The target was the T9SS type A sorting domain-containing protein from Soonwooa sp.

Target sequence: MGESTTIYPNPAKSDFNIKLADDGKYSVKIYDMTGREVKNLGEVKSNSKNINVPINLNAGKYLVNITKDGVSFTKDLLVK

Starting antibody Fv, numbered sequentially along each chain: VH: QVQLQQSGPELVRPGASVKMSCKASGYTFDVYFMHWVKQRPGQALEWIGMIFDPFDIMTLNQKFRGKATLNVDKSSNTAYMQLSSLTSEDSAVYYCARDDDYGDYWGQGTTLTVSS VL: DIQMTQSPASLSASVGETVTITCRASENIYFYITWYQQKQGKSPQLLVYNADKLAEGVPSRFSGSGSGTQFSLKINSLQPEDFGGYFCQHHLITKQTFGGGTKLEVK

This is the structural model for those sequences.
């Protein structure tokens, strides 16, 4: 299931989208390279297998952790 | 200054398991993202996976699912990798490594020899 | 999966010469490439990150260039200590890919 999940645009600037395999409620968190949590959307409900994530982050590499029903997926996010 | 000190060489038989360590030391070092890399003699480096300790996030290269298990002991600031069901293809040098914006930190490597 | 194709696999040169090693990515990796030196029996040592940023302590005779899918490491005026292994890497937090390596030998 995690392999069918994608994020775009990547690199992102002011937001990005998570394309999911299934609609549902997800937890979305973003961490920087030092391991600091820089964004926490809490619990969000997808719409048409999509979650939009607004960001205000410095340029760099980030890890996006997406959790549904105790199952986590991670994706690399680049910010410009 | 951050240093990664890996455990010593291992000589093991096929079918066994091995657990190797990577101890982080230096000022304010925390084991946030720890990567493990395999290098067979004369071959390119191969990424095994990473562990993100504070939140129990682990990602493995699909090739190493069922082969490698990654753990961290927070109290000793030590990352561990266990390799199971060893074969001669597992004979290699294994590195732990940490990435950041200004530089890399690599351990000195642990040599694993799997011999019947 | 992204593949990194590094060339040449081996290279012979003399002290004082200038050499160039290249890496090609199978898809756009922007500037997210790192270059390493690896002496036999040693762990890799960082040379260049983000395509063209020289790591601290690395001599200025090393330089990186490129973007997108084509990247180069250049070593001007080779010194005796420059002979050894070199490889490129594309790395993200959850994924890493390495080039096949280049062995730089004294002629």

All structures and binding outcomes described here were computed, not measured.

The first mutant combined heavy F33Y, heavy P54R and light T94S. Heavy F33 had rested against target M33 and L63, heavy P54 had no stable contact, and light T94 had touched target L63 and hydrogen-bonded to D76. The combination was predicted to be severely damaging. The complex could not be modelled reliably, so no contacts explained the loss, and the starting sequence remained the working design.

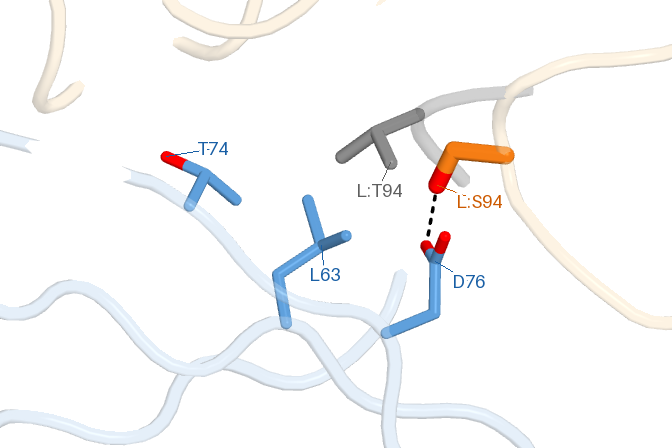
Light T94S near target L63, T74 and D76, with the old side chain in gray, the new one in orange and target residues in blue. Here and below, any dashes link polar atoms that lie close in one sampled model; only those that persist from model to model count as bonds in the text.

Heavy D99S was paired with light I93L. The aspartate had touched target M33 and formed a salt bridge with K61, while the isoleucine had lain against target M33, K61, Y62 and L63, its backbone bonded to D76. This mutant came out behind in the prediction. The serine made no lasting contact and the leucine met only target D76, losses that apparently outweighed new heavy-chain contacts with target T34 and T74.

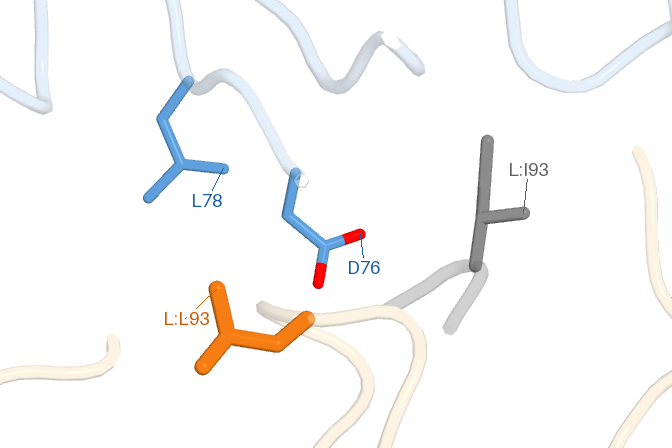
Light I93L beside target D76 and L78, with the old binder superposed on the new pose.

Light I93M placed methionine in the same patch, alongside heavy F55V at a position resting on target Y31. The prediction put the pair behind the working design. Both new residues kept their predecessors' contacts, while heavy P54 gained target G35 and heavy D99 lost M33. These small changes offered no clear explanation.

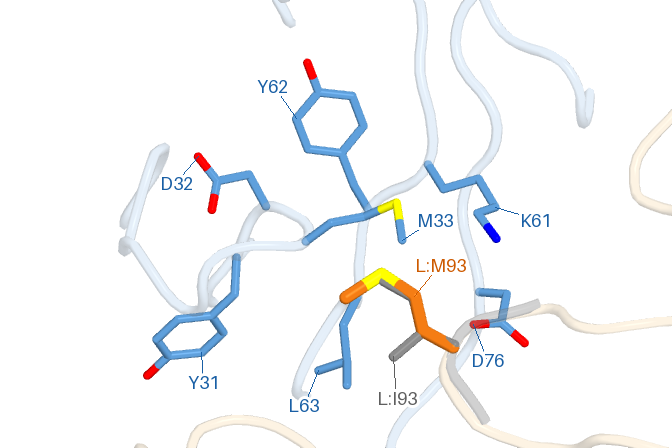
Light I93M among target M33, K61, Y62, L63 and D76.

Heavy F33S removed the ring lying on target M33 and L63. With it came light Y30T, at a contact with target P11, and light F31Y, which had no regular partner. The edits were predicted to be damaging. Light T30 reached target P11 and K80 and light Y31 grazed A59, but heavy S33 lost contact. Serine was probably too small and polar to cover the hydrophobic patch.

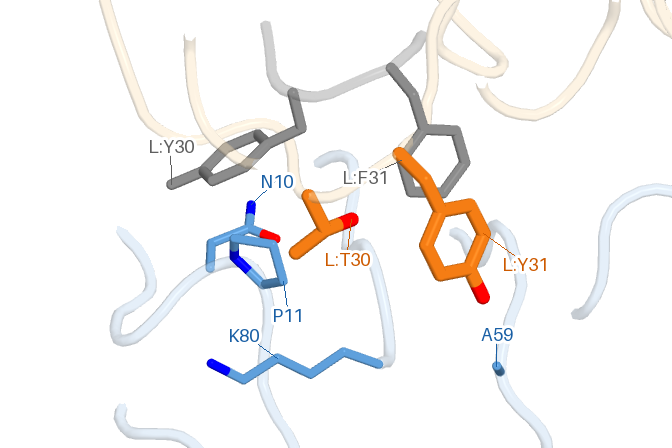
Light Y30T and F31Y near target N10, P11, A59 and K80.

The next mutant carried heavy F52L with light T94S and K95S. Heavy F52 had leaned on target Y31 and G35, light T94 had engaged target L63 and D76, and light K95 had only brushed D76. It came out ahead in the prediction and became the working design. Light S94 kept the hydrogen bonds to target D76, while light S95 stayed peripheral. Heavy L52 made only faint contact, and heavy I57 now met target Y31. Smaller side chains may have let the loops settle better, although no edit was isolated.

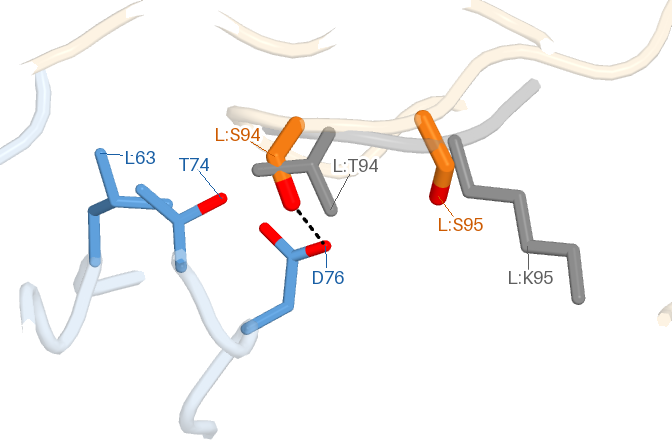
Light T94S and K95S beside target L63, T74 and D76.

Heavy D30H, D56H and I57A followed. In the working design, heavy D30 grazed target R36, heavy D56 hydrogen-bonded to target N65 and S72, and heavy I57 lay on target Y31. This mutant fell far behind in the prediction. The pose shifted, neither histidine held a contact, and the alanine scarcely reached target T74. Losing polar bonds and hydrophobic bulk together probably loosened CDR-H2 from the target.

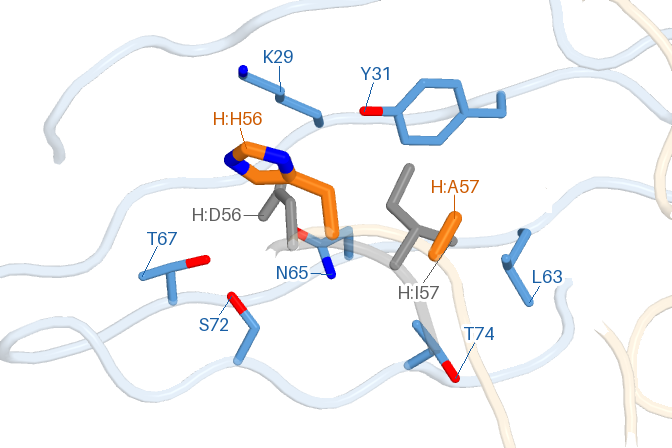
Heavy D56H and I57A near target Y31, N65, S72 and T74.

Heavy L52I altered a residue skimming target Y31 and G35, and light L92D replaced a leucine lying against target D76. Severe damage was predicted, and no dependable pose emerged. Repulsion between the new aspartate and target D76 was a plausible cause, though the branching of heavy I52 could also have mattered.

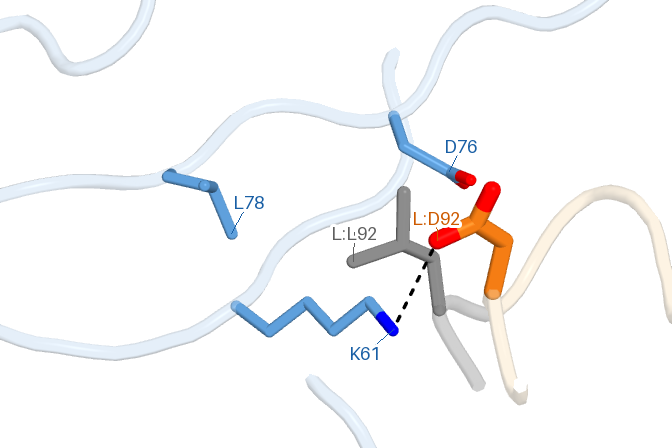
Light L92D near target K61, D76 and L78.

Light L92N put a neutral amide at that contact with target D76, while heavy F33Y added a hydroxyl to the ring covering target M33, G35 and L63. The mutant came out far behind in the prediction, without a reliable pose. Since asparagine carries no charge, the loss of leucine's nonpolar surface offered an explanation common to both light L92 edits, although neither was tested alone.

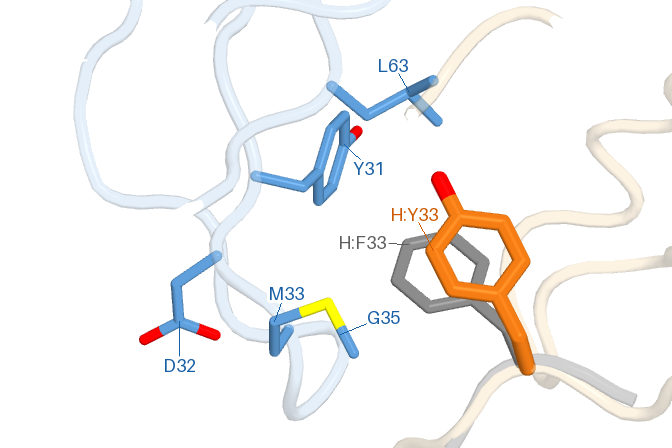
Heavy F33Y superposed on the earlier pose, near target D32, M33, G35 and L63.

Heavy D30S changed the marginal contact with target R36, and heavy I57Y enlarged the side chain resting on target Y31. Together they were predicted to be strongly damaging. The binder could not be placed with confidence, so crowding of the target's strands by the tyrosine ring remained a conjecture.

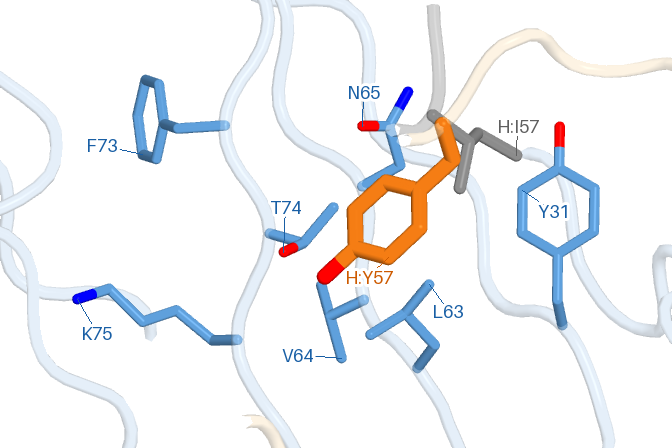
Heavy I57Y superposed on the earlier pose, near target Y31, L63, N65 and T74.

Heavy F33Y, over target M33, G35 and L63, was then combined with light F31E and H91P. Light F31 had no stable contact, whereas light H91 bonded to target K61 through both backbone and side chain. The set was predicted to be advantageous and was carried forward. Heavy Y33 kept the ring's contacts and added a hydrogen bond to the backbone of target D32. Light P91 retained the backbone bond to target K61, and light E31 stayed clear. The added bond and a stiffer CDR-L3 may both have helped, but the earlier mutants with heavy Y33 showed that any benefit depended on context.

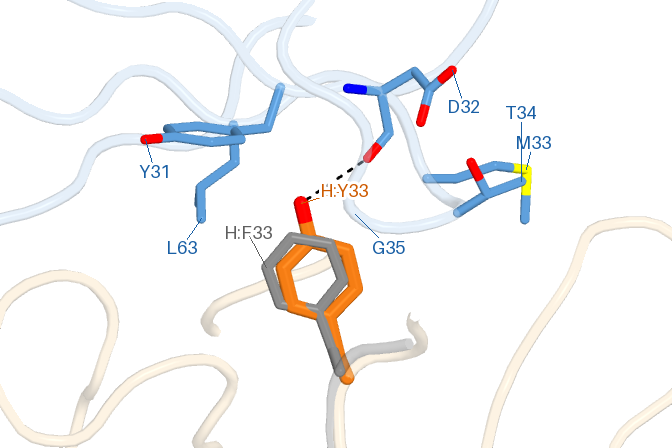
Heavy F33Y among target D32, M33, G35 and L63.

Light Y32L and L92V shortened two side chains, the first lying on target K61 and L78 and the second on target D76. The prediction left this mutant far behind, with no trustworthy pose. An aromatic ring can cover the aliphatic stem of a lysine, and the smaller residues may have left that surface poorly filled.

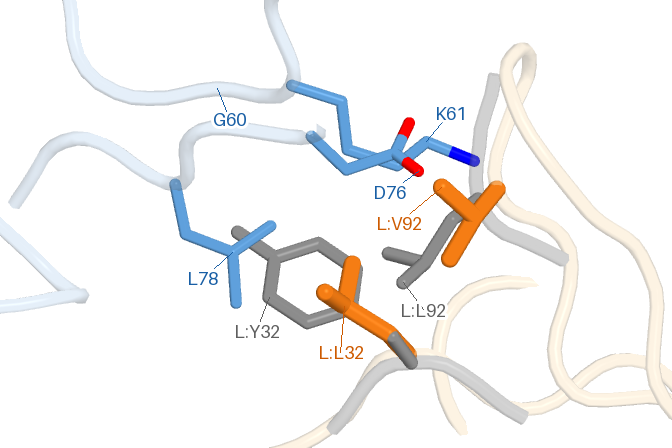
Light Y32L and L92V superposed on the earlier pose, near target G60, K61, D76 and L78.

Another mutant joined heavy V31D and D100Y to light I93L. Heavy V31 had brushed target T34 and G35, heavy D100 had brushed M33, and light I93 occupied its patch around target L63. These edits were predicted to be damaging. Yet light L93 preserved the old contacts, heavy Y100 settled on target M33 and T34, and heavy D101 gained a salt bridge with target K61. With heavy D31 still marginal, the contacts did not account for the result.

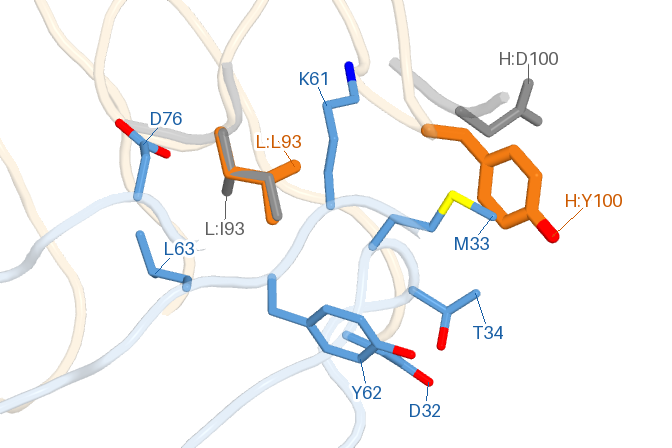
Light I93L and heavy D100Y near target M33, T34, K61, L63 and D76.

Heavy V31D, at the fringe of target T34 and G35, was also tried with light Q96S, where the glutamine had no persistent contact. The pair was predicted to be tolerated, and the working design was left unchanged. Heavy D31 just reached target T34 and light S96 remained unengaged, suggesting that neither position contributed much.

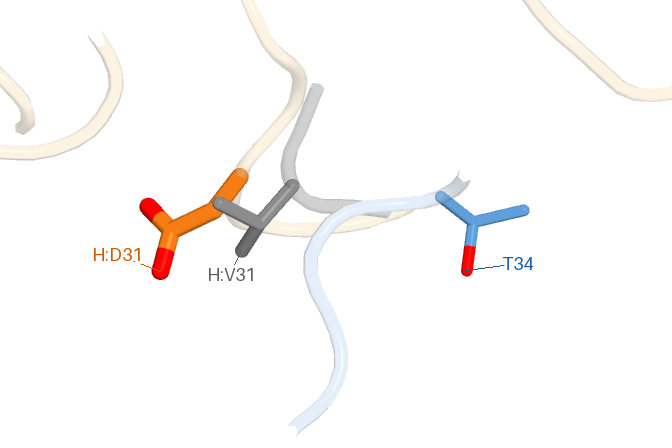
Heavy V31D beside target T34.

Heavy I57L accompanied light Y30N and Y32N. Heavy I57 had contacted target Y31 and N65, light Y30 had covered target P11 and L78, and light Y32 had covered K61 and L78. In the prediction, the mutant came out far behind. No credible pose was obtained, but the removal of both aromatic rings around target L78 was a likely contributor.

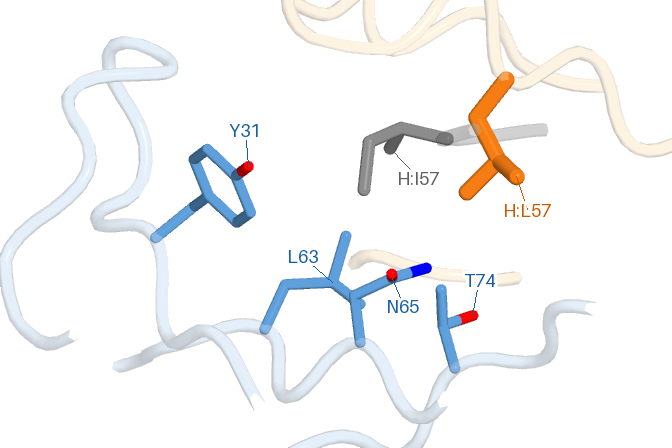
Heavy I57L near target Y31, L63, N65 and T74.

Heavy Y32G removed a ring that only skimmed target T34, while light I93L revisited the contact with target M33, K61, Y62, L63 and D76. This mutant came out ahead in the prediction and replaced the working design. Light L93 kept all those contacts and heavy G32 still grazed target T34. Elsewhere, heavy M50 closed onto target L63 and heavy L52 onto target Y31. Glycine may have allowed the heavy chain to sit closer, though its effect could not be separated from the leucine's.

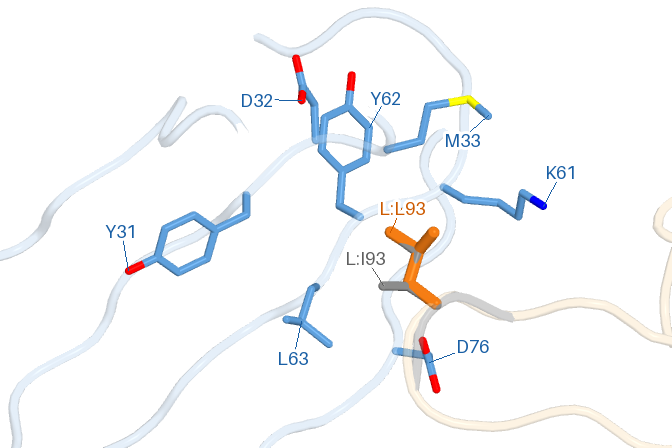
Light I93L among target M33, K61, Y62, L63 and D76.

Heavy D53P, P54R and F55V rewrote a stretch of CDR-H2 in which only F55 held a contact, with target Y31. The prediction was essentially level, and the edits were not kept. Heavy V55 still met target Y31, heavy R54 brushed target G35 and R36, and heavy G32 gained a backbone hydrogen bond with target T34. An aromatic ring at heavy position 55 thus seemed dispensable in this setting.

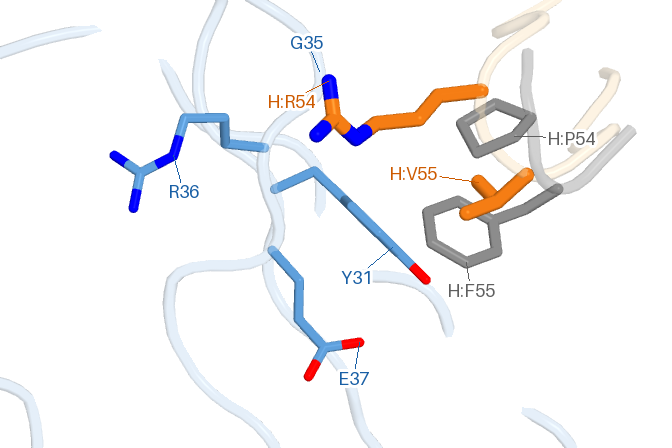
Heavy F55V and P54R near target Y31, G35, R36 and E37.

Heavy L52F restored the original ring where leucine rested on target Y31, and heavy D100T changed a slight contact with target M33. The pair was predicted to be highly damaging. Heavy F52 reached target Y31, G35 and L63, heavy T100 stayed marginal, and heavy D99 gained a salt bridge with target K61. However, heavy I57 lost target Y31 and light S94 lost its hydrogen bond to T74, suggesting that the ring displaced its neighbours.

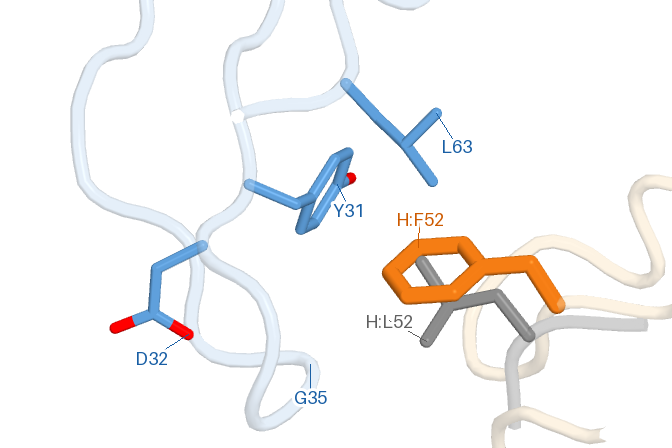
Heavy L52F among target Y31, D32, G35 and L63.

Heavy P54R, at a position without steady contact, was combined with heavy D101G, which removed a side chain lying on target M33. The edits were predicted to be tolerated but were not adopted. The arginine found no partner and the glycine only grazed target M33, so the aspartate's contact appeared to be of little consequence.

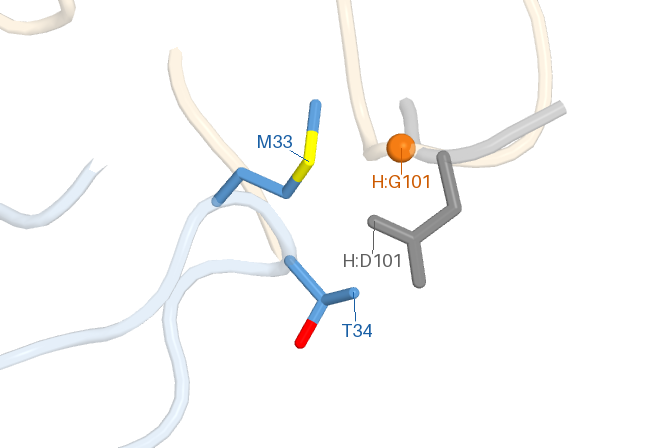
Heavy D101G beside target M33 and T34.

The best design overall was the fifteenth mutant, which had accumulated heavy Y32G, F33Y and F52L and light F31E, H91P, I93L, T94S and K95S. It came out far ahead of the start in the prediction, with a confidently modelled interface.

Final sequence: VH: QVQLQQSGPELVRPGASVKMSCKASGYTFDVGYMHWVKQRPGQALEWIGMILDPFDIMTLNQKFRGKATLNVDKSSNTAYMQLSSLTSEDSAVYYCARDDDYGDYWGQGTTLTVSS VL: DIQMTQSPASLSASVGETVTITCRASENIYEYITWYQQKQGKSPQLLVYNADKLAEGVPSRFSGSGSGTQFSLKINSLQPEDFGGYFCQHPLLSSQTFGGGTKLEVK

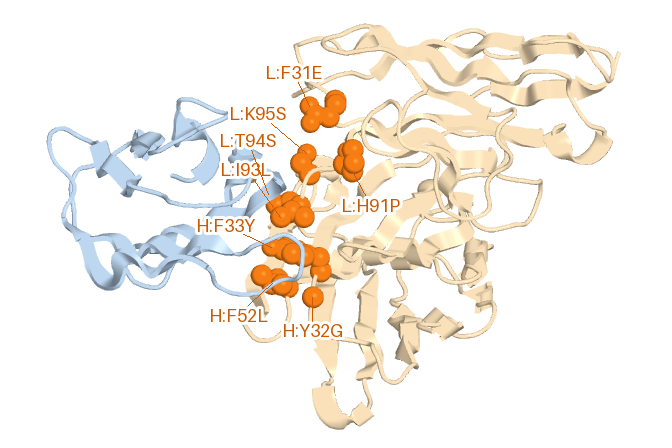
The final complex, with the target in pale blue, the binder in pale orange and side chains that differ from the start as orange spheres.

Taken together, the predictions favored a binder that covered target M33 and L63 with hydrophobic side chains and placed hydrogen bonds around them. Heavy position 33 suited an aromatic ring, with tyrosine also reaching the backbone of target D32, and light position 93 suited leucine or isoleucine. Against target Y31, the preference was for medium-sized aliphatic residues, heavy L52 and I57, supported by a nonpolar residue at heavy position 55. The favored light chain kept Y30 and Y32 over target P11, K61 and L78, and L92 against target D76. Its CDR-L3 backbone bonded to target K61 and D76, while the small hydroxyl residues light S94 and heavy T59 engaged target T74, the serine also bonding to D76.

The predictions disfavored mutants with smaller or polar residues at light position 92, nonaromatic residues at light position 32, serine at heavy position 33, replacements of heavy I57 or a return to phenylalanine at heavy position 52. Added contacts, even a salt bridge to target K61, did not ensure better predicted binding. Because every mutant carried several edits, these preferences were inferences from combinations.